Target, a heme oxygenase from Pseudomonadota: MTTDPHHDVMEALRRGTAQAHARLEESLGLLDGVPSRSRFVTFLERLYGFHVSVEPALLDQQGCGSFFLARQRVGLLEADLIALGRSPDDVRALPRCPGAPALARSDGAATGTLYVLEGSTLGGRVIARALAGLPWLPQDGLRSFDPYGAETGMRWRDFGTFAREVQASTGTTPILRGAQACFALLTDWLRPAYQT

Starting binder, a nanobody (VHH) of 120 residues: QVKLQQSGGGLVQPGGSLRLSCAASESIFSGNPMGWYRQAPGNQRELVATIFFNGSTNYADSVKGRFTISRDNAKNTVYLQMNNLEPGDTAVYYCNLIKLGYFSPGKAYWGQGTQVTVSS

Folding the sequences together gives this model.
Amino acid sequence: MTTDPHHDVMEALRRGTAQAHARLEESLGLLDGVPSRSRFVTFLERLYGFHVSVEPALLDQQGCGSFFLARQRVGLLEADLIALGRSPDDVRALPRCPGAPALARSDGAATGTLYVLEGSTLGGRVIARALAGLPWLPQDGLRSFDPYGAETGMRWRDFGTFAREVQASTGTTPILRGAQACFALLTDWLRPAYQT
Amino acid sequence: QVKLQQSGGGLVQPGGSLRLSCAASESIFSGNPMGWYRQAPGNQRELVATIFFNGSTNYADSVKGRFTISRDNAKNTVYLQMNNLEPGDTAVYYCNLIKLGYFSPGKAYWGQGTQVTVSS
């Protein structure tokens, strides 16, 4: 019963996004060298633009809004950017990602998008530890990397439960296509931060 | 493409010392965790030591105080100094590098393995 991967949306997501995920990580190369302050800030600025665009749509989406309420990252990204020397006005003026709201237009798309966002919390704690001690990076400039602290594992398991509930009504395909679309949009949107 | 080339190892008497080396084929991100694992016949591969960019280290209880991990970022090389070796340290030793990813826990790369044998 628990060994049927075709019934598990989380396994389908992992398998069906693996190529897009790997391409994004290879292009981004965030830690393929000690990151410069400017590239790290650019990465956070592009992430902010994505999150500030998609999060209102996720909050308004009937199927996921209450689940997403305690999972917002925009405030943490803004705090990190301010700690790294941006003014609140600079942050407010950052470009928004125009394709991001469409990622939350349906239960399936929103759930696939959440797979990508919640999945990024799994590695963030390790990255924060790896970057600790850089002279230009204050400790309070990494809050968005570890939004859940010790609860990260529990929050990921809770997402799995949520995704399986959505799968029961939408099937797997809309959720998978949502996650793939999210990776594709991020791949394009994060280009200014790519390792060159 | 990351390629890890190991050297060192061999046969040593109990109480002896060995130093293992692991060089990356290209300049690698010094912030990526590097480490050593070992595998004795019939056993699972187990962590021996890890080193992070900030110099922090983690050791398996069984080797703490006897083994020291270090890295030379100019040479893209990680080392494992093994002192006071015991027959229980006999294993194939693998270095690894975890290439961290923002959207995932990271991808592991492994060296080819180096035999260490502590004869009783």

The site was mostly helical. The binder's CDR3 reached hydrophobic target residues such as Phe43, Leu47, Ile127 and Leu186, with His21 and Glu25 supplying polar partners. CDR1 met the target loop from Leu31 to Val34, and CDR2 lay against target Arg129. Numbering is sequential along each chain and follows no antibody scheme.

All structures and binding effects here were inferred by computation, not observed. Each mutant was made from the template, the best design up to that point, and compared with it.

## Mutant 1: F29M, N54D, S104A

Against the target, the F29M, N54D, S104A mutant was predicted to perform worse than the template, which was still the starting design. Binder Ser104 had hydrogen-bonded to target His21 and, through its backbone, to Glu25, while binder Phe29 and Asn54 had only grazed the target. Alanine lacks serine's hydroxyl, but the mutant could not be placed reliably, and no single change could be blamed.

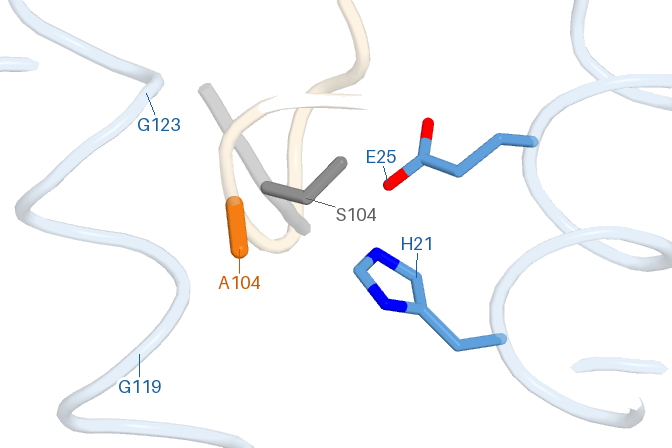
S104A near target His21 and Glu25, with the old side chain gray, the new one orange and target residues blue. Throughout, dashed lines are the polar contacts of just the one model drawn; the text counts only contacts that most of the models share.

## Mutant 2: S104D

The S104D mutant was dropped, with weaker predicted binding. Its position on the target was again uncertain. Aspartate is bulkier than serine and negatively charged, so crowding or repulsion from target Glu25 may have displaced this part of CDR3.

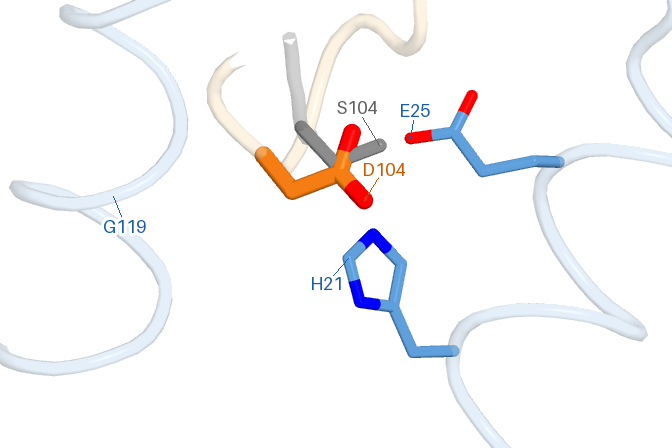
S104D beside target His21, Glu25 and Gly119.

## Mutant 3: G31L, N32H, G101R

The G31L, N32H, G101R mutant was a better predicted binder and became the template. Binder Leu31 packed against target Leu31 and Val34, where glycine had offered no side chain. Binder His32 kept asparagine's hydrogen bond to the target Leu31 backbone, packed against that residue and added a bond to target Asp32. Binder Arg101 lay against target Glu25, which glycine had only brushed. The added contact apparently outweighed losing the salt bridge from binder Lys99 to target Asp32, though the credit could not be divided.

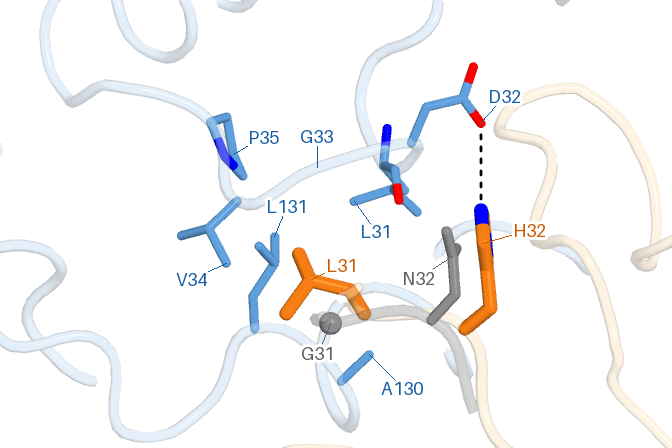
G31L and N32H beside the target loop from Leu31 to Pro35.

## Mutant 4: F53Y, L100F

The F53Y, L100F mutant performed worse than the template in the prediction. Binder Tyr53 sat more firmly against target Val34 than phenylalanine had. Binder Phe100 retained leucine's contacts with target Val126 and Ile127 but lost target Leu31. A flat ring may have fitted this patch less well than a branched chain, although neither change was tested alone.

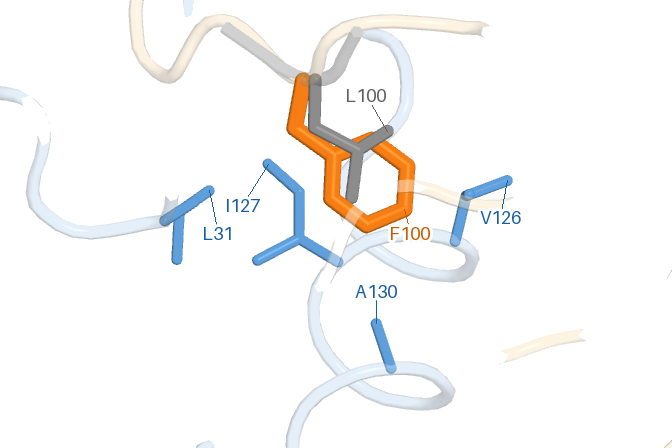
L100F among target Leu31, Val126, Ile127 and Ala130.

## Mutant 5: N58T, K99P

The N58T, K99P mutant was set aside, as it was expected to bind less well. Binder Asn58 had hydrogen-bonded to target Arg129, which the shorter threonine scarcely reached. Binder Pro99 gave up lysine's faint contact with target Asp32, and binder His32 lost its hold on the same target loop. Proline restricts the backbone and may have disturbed the neighboring loops, but either change could have contributed.

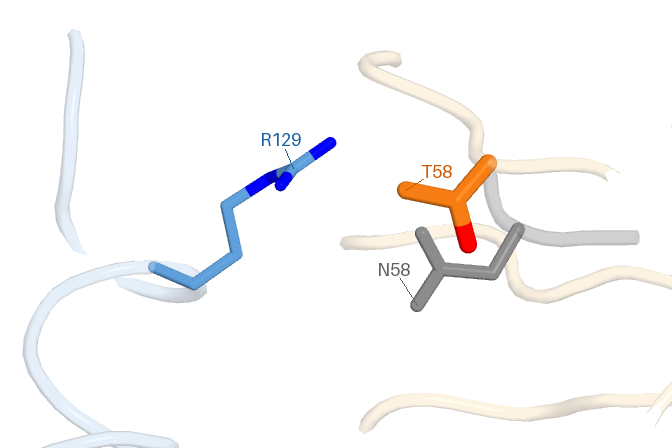
N58T beside target Arg129.

## Mutant 6: F29S

The F29S mutant was predicted to be a better binder and was carried forward. Binder Phe29 had no stable target contact in the template, and serine only skimmed target Asp32, Gly33 and Val34. Binder His32 gained a hydrogen bond to the target Asp32 backbone but lost its earlier bond to that residue and its packing with target Leu31. Removing the ring may have let CDR1 settle differently; the contacts gave no clear explanation.

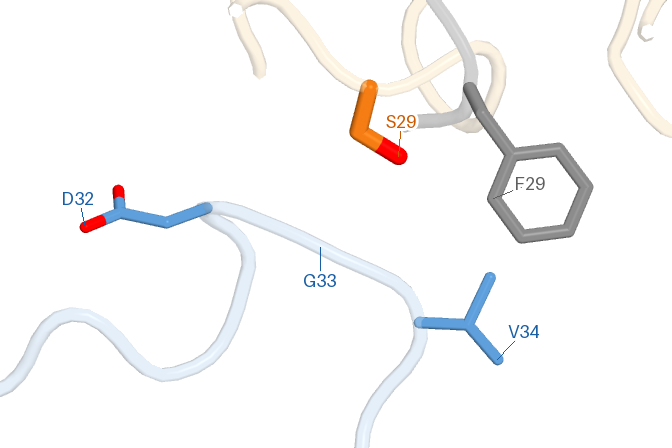
F29S near target Asp32, Gly33 and Val34.

## Mutant 7: S56P, R101I, S104T

Against the target, the S56P, R101I, S104T mutant was computed to perform far worse than the template. Binder Pro56 could not replace serine's hydrogen bond to target Arg129, and the backbone bond from binder Thr57 to that arginine also disappeared. Binder Ile101 and Thr104 kept contact with target Glu25 and His21, respectively, but binder Tyr102 lost its backbone bond to Glu25. These polar losses plausibly outweighed the extra packing gained.

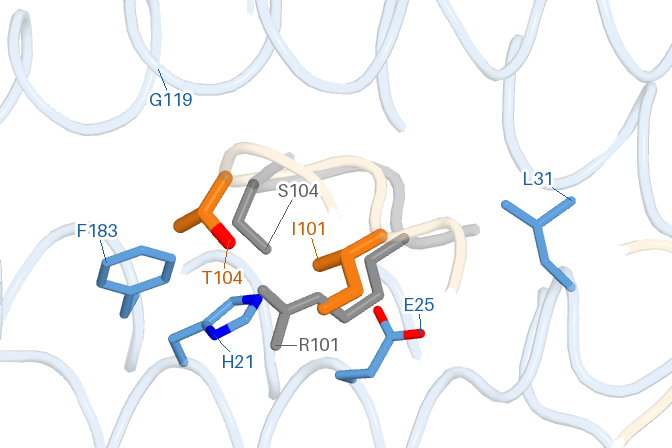
R101I and S104T near target His21, Glu25 and Gly119.

## Mutant 8: F52Q

The F52Q mutant was dropped, with much weaker predicted binding. Binder Phe52 had rested against target Arg129 and Ala130, whereas glutamine hardly met either. Binder Leu31 also lost contact with target Gly33 and Ala130. An aromatic ring can lie along an arginine side chain and cover a neighboring methyl group, a role that flexible, polar glutamine apparently could not fill.

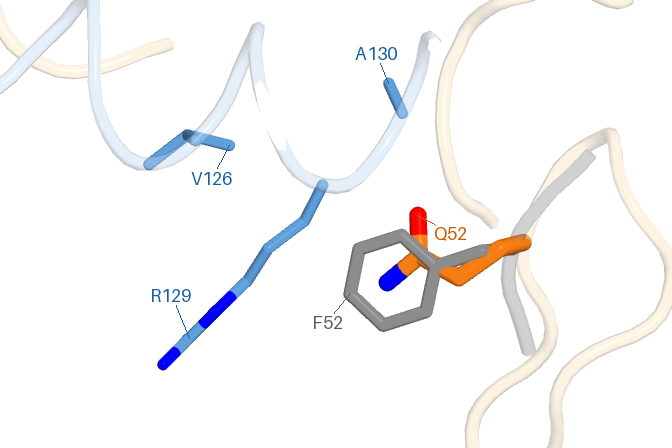
F52Q beside target Val126, Arg129 and Ala130.

## Mutant 9: H32R, L100I

The H32R, L100I mutant was a far worse binder than the template in the model. Binder Arg32 formed a salt bridge with target Asp32, replacing histidine's hydrogen bonds to the backbone of target Leu31 and Asp32. Binder Ile100 kept leucine's partners, while binder Leu31 lost target Val34 and Ala130. The new charge pair may have been a poor trade for a close fit to the loop, although isoleucine's different shape could also have mattered.

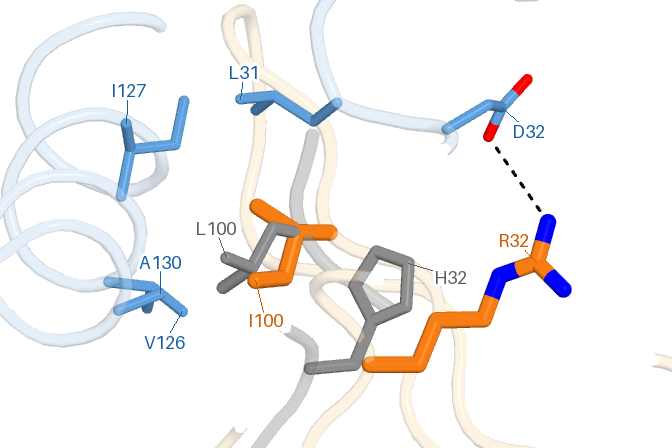
L100I and H32R near target Leu31, Asp32, Val126 and Ile127.

## Mutant 10: L31G, L100I

The L31G, L100I mutant was predicted to perform far worse than the template. Binder Leu31 had nestled among target Leu31, Gly33, Val34, Ala130 and Leu131; glycine offered only a backbone hydrogen bond to target Leu31. Binder His32 and Ser56 also lost hydrogen bonds. Emptying that hydrophobic hollow was a likely cost, but L100I, which again kept its contacts, appeared here as in the previous mutant and could not be cleared.

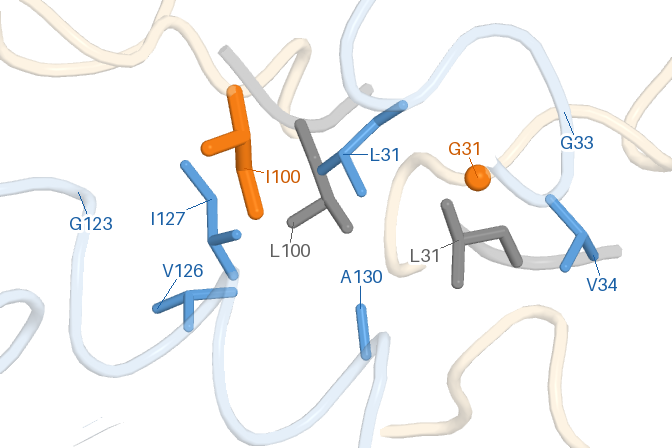
L31G and L100I near target Leu31, Val34, Val126 and Ile127.

## Mutant 11: F103D

The F103D mutant was discarded, its predicted binding far poorer. Binder Phe103 had packed against target Leu24, Glu25, Leu186 and Leu190 while its backbone hydrogen-bonded to His21 and Glu25. With aspartate, no dependable arrangement emerged. The change probably removed a hydrophobic anchor and presented a charge to leucines that could not compensate for its loss of water.

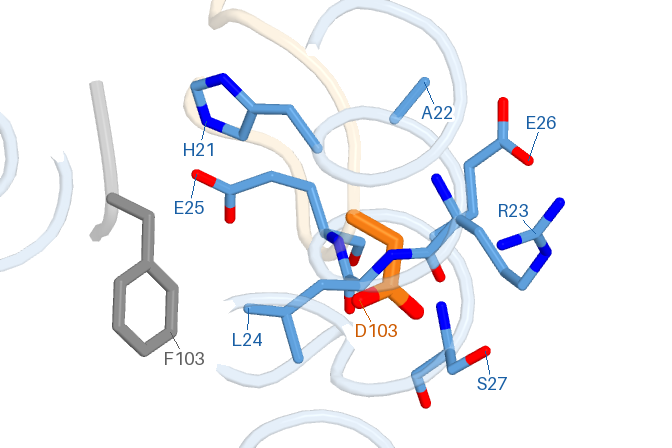
F103D, laid onto the earlier design's pose, near target His21, Leu24 and Glu25.

## Mutant 12: F52I, F103Q

The F52I, F103Q mutant was expected to be a much worse binder than the template. It could not be positioned with confidence, so its contacts were unknown. It lacked the ring that had covered target Arg129 and Ala130, as well as the ring among target Leu24, Leu186 and Leu190. Neutral glutamine would still be polar for that leucine pocket, but the two changes were not separated.

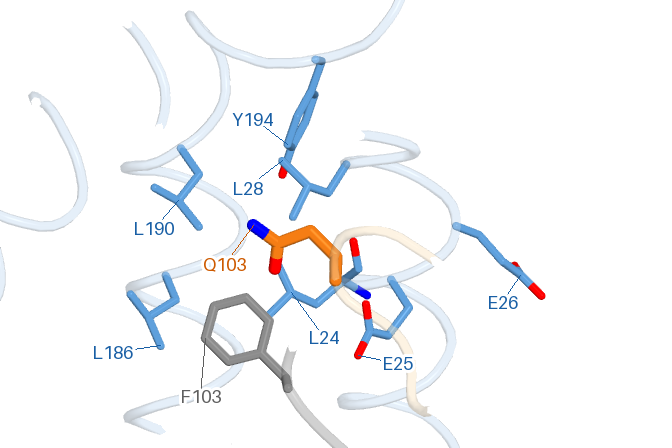
F103Q, laid onto the earlier design's pose, near target Leu24, Leu186 and Leu190.

## Mutant 13: N54A, L100D

Against the target, the N54A, L100D mutant performed far worse in the prediction, and its placement was unreliable. Binder Asn54 had hydrogen-bonded to the backbone of target Arg129 and Ala132, which an alanine side chain cannot do. Binder Leu100 had covered target Leu31, Val126 and Ile127, an unfavorable setting for charged aspartate. Either loss could have been responsible.

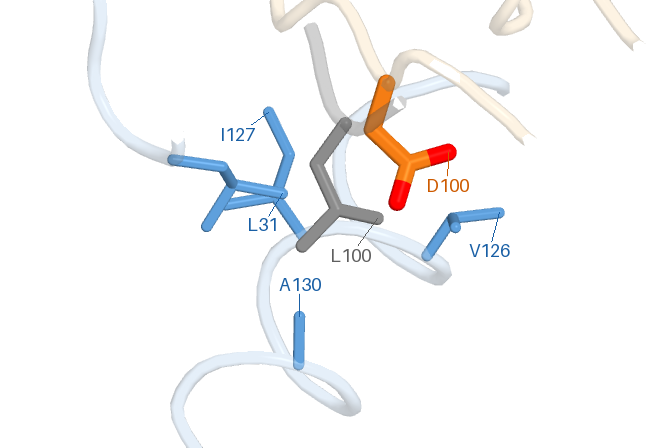
L100D beside target Leu31, Val126, Ile127 and Ala130.

## Mutant 14: P105G

The P105G mutant brought no predicted gain or loss, and the template stayed. Binder Pro105 had packed against target Leu122, whereas glycine only brushed Gly119, Leu122 and Gly123. This suggested that neither proline's packing nor its rigidity was essential here.

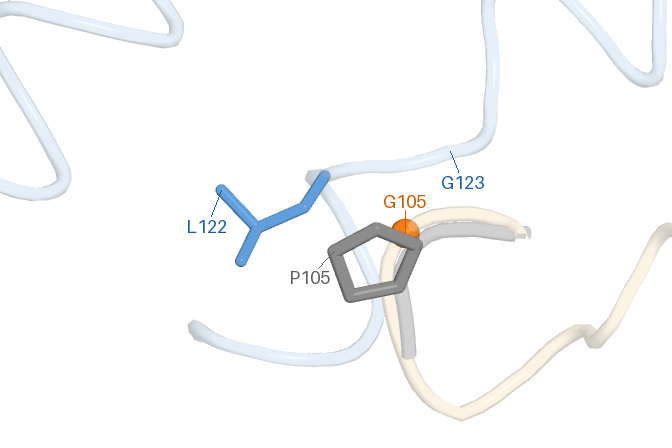
P105G near target Leu122 and Gly123.

## Mutant 15: F53A

The F53A mutant was modelled as a far worse binder than the template. Binder Phe53 had packed against target Val34, while alanine met Ala130 instead. Binder Phe52 lost its own contact with Ala130, and binder Asn54 and His32 lost hydrogen bonds to the backbone of target Ala132 and Asp32, respectively. The cost may therefore have come from rearranging the neighbors more than from losing the ring's contact.

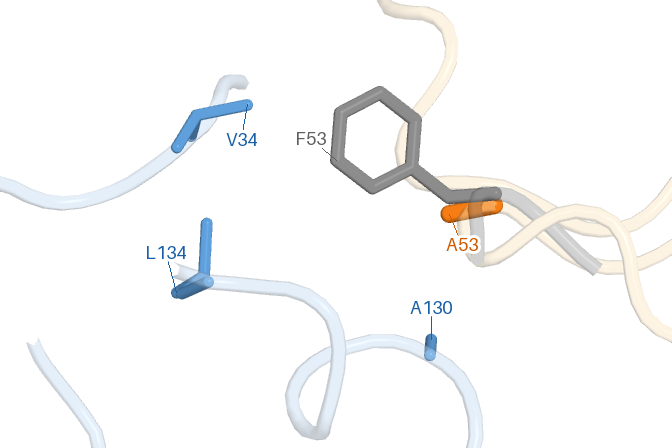
F53A near target Val34, Ala130 and Leu134.

## Mutant 16: F53G, S104G

The F53G, S104G mutant was predicted to perform better and became the template. Binder Gly53 made no lasting target contact, and Gly104 traded serine's hydrogen bond to target His21 for light contacts around it. Binder Phe52 gained packing with target Val126, Arg101 with His21, and Phe103 with Phe183, although CDR1 lost some contact. Glycine permits backbone shapes that alanine cannot readily adopt, which might explain the contrast with F53A. Alternatively, S104G may have offset a cost at position 53.

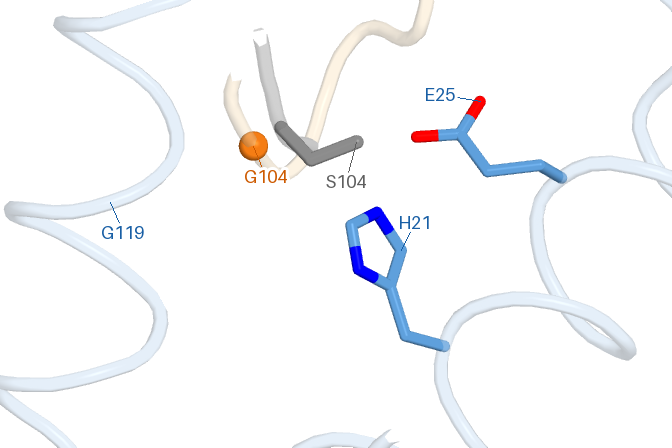
S104G near target His21, Glu25 and Gly119.

## Mutant 17: I98L

The I98L mutant neither gained nor lost in predicted binding and was not adopted. Binder Ile98 had no consistent target contact, and leucine only grazed target Val126, while binder Leu31 lost contact with target Ala130. A conservative swap at the interface's edge seemed to matter little.

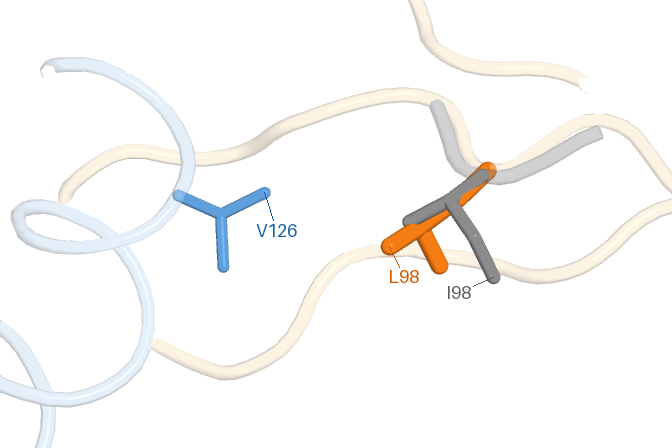
I98L near target Val126.

## Mutant 18: S30N

The S30N mutant was predicted to be about as good a binder as the template, which was retained. Neither serine nor asparagine at binder position 30 held a target contact, so exchanging these small polar residues plausibly had little effect.

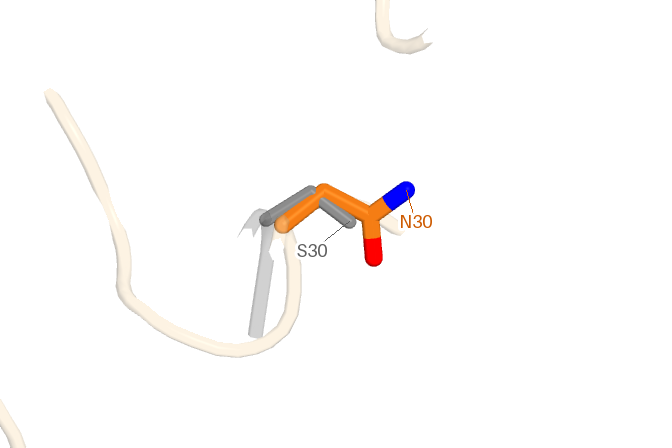
S30N, with no target residue close enough to be drawn.

## What the predictions favored

The best design was mutant 16, carrying F29S, G31L, N32H, F53G, G101R and S104G. It was predicted to bind far better than the start, with a confidently modelled interface.

Final sequence: QVKLQQSGGGLVQPGGSLRLSCAASESISSLHPMGWYRQAPGNQRELVATIFGNGSTNYADSVKGRFTISRDNAKNTVYLQMNNLEPGDTAVYYCNLIKLRYFGPGKAYWGQGTQVTVSS

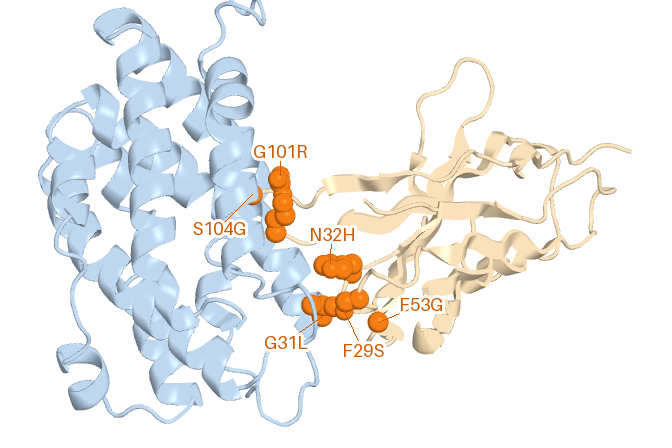
The final complex, with the target pale blue, the binder pale orange and side chains that differ from the start as orange spheres.

The predictions favored hydrophobic anchors in CDR3: binder Phe103 among target Leu24, Leu47, Phe183, Leu186 and Leu190, and Leu100 against Val126 and Ile127. Binder Tyr102, never varied, packed against target Phe43, Leu47 and Phe145 and hydrogen-bonded to Arg73. Binder Arg101 lay along target His21 and Glu25.

In CDR2, they favored an aromatic ring at position 52 over target Arg129 and Ala130, with polar Asn54 and Ser56 hydrogen-bonding nearby. In CDR1, they favored a small serine at 29, leucine at 31 for hydrophobic packing and histidine at 32 to bond with the target backbone. The last two were adopted only in combination, as were the glycines at 53 and 104.

The clearest changes to avoid were aspartate at binder position 103 or 104, glutamine at 52 and alanine at 53. Mutants that replaced Leu100 or introduced proline at 56 or 99 also fared worse in the predictions, always alongside other changes. Positions 30, 98 and 105 tolerated the substitutions tried.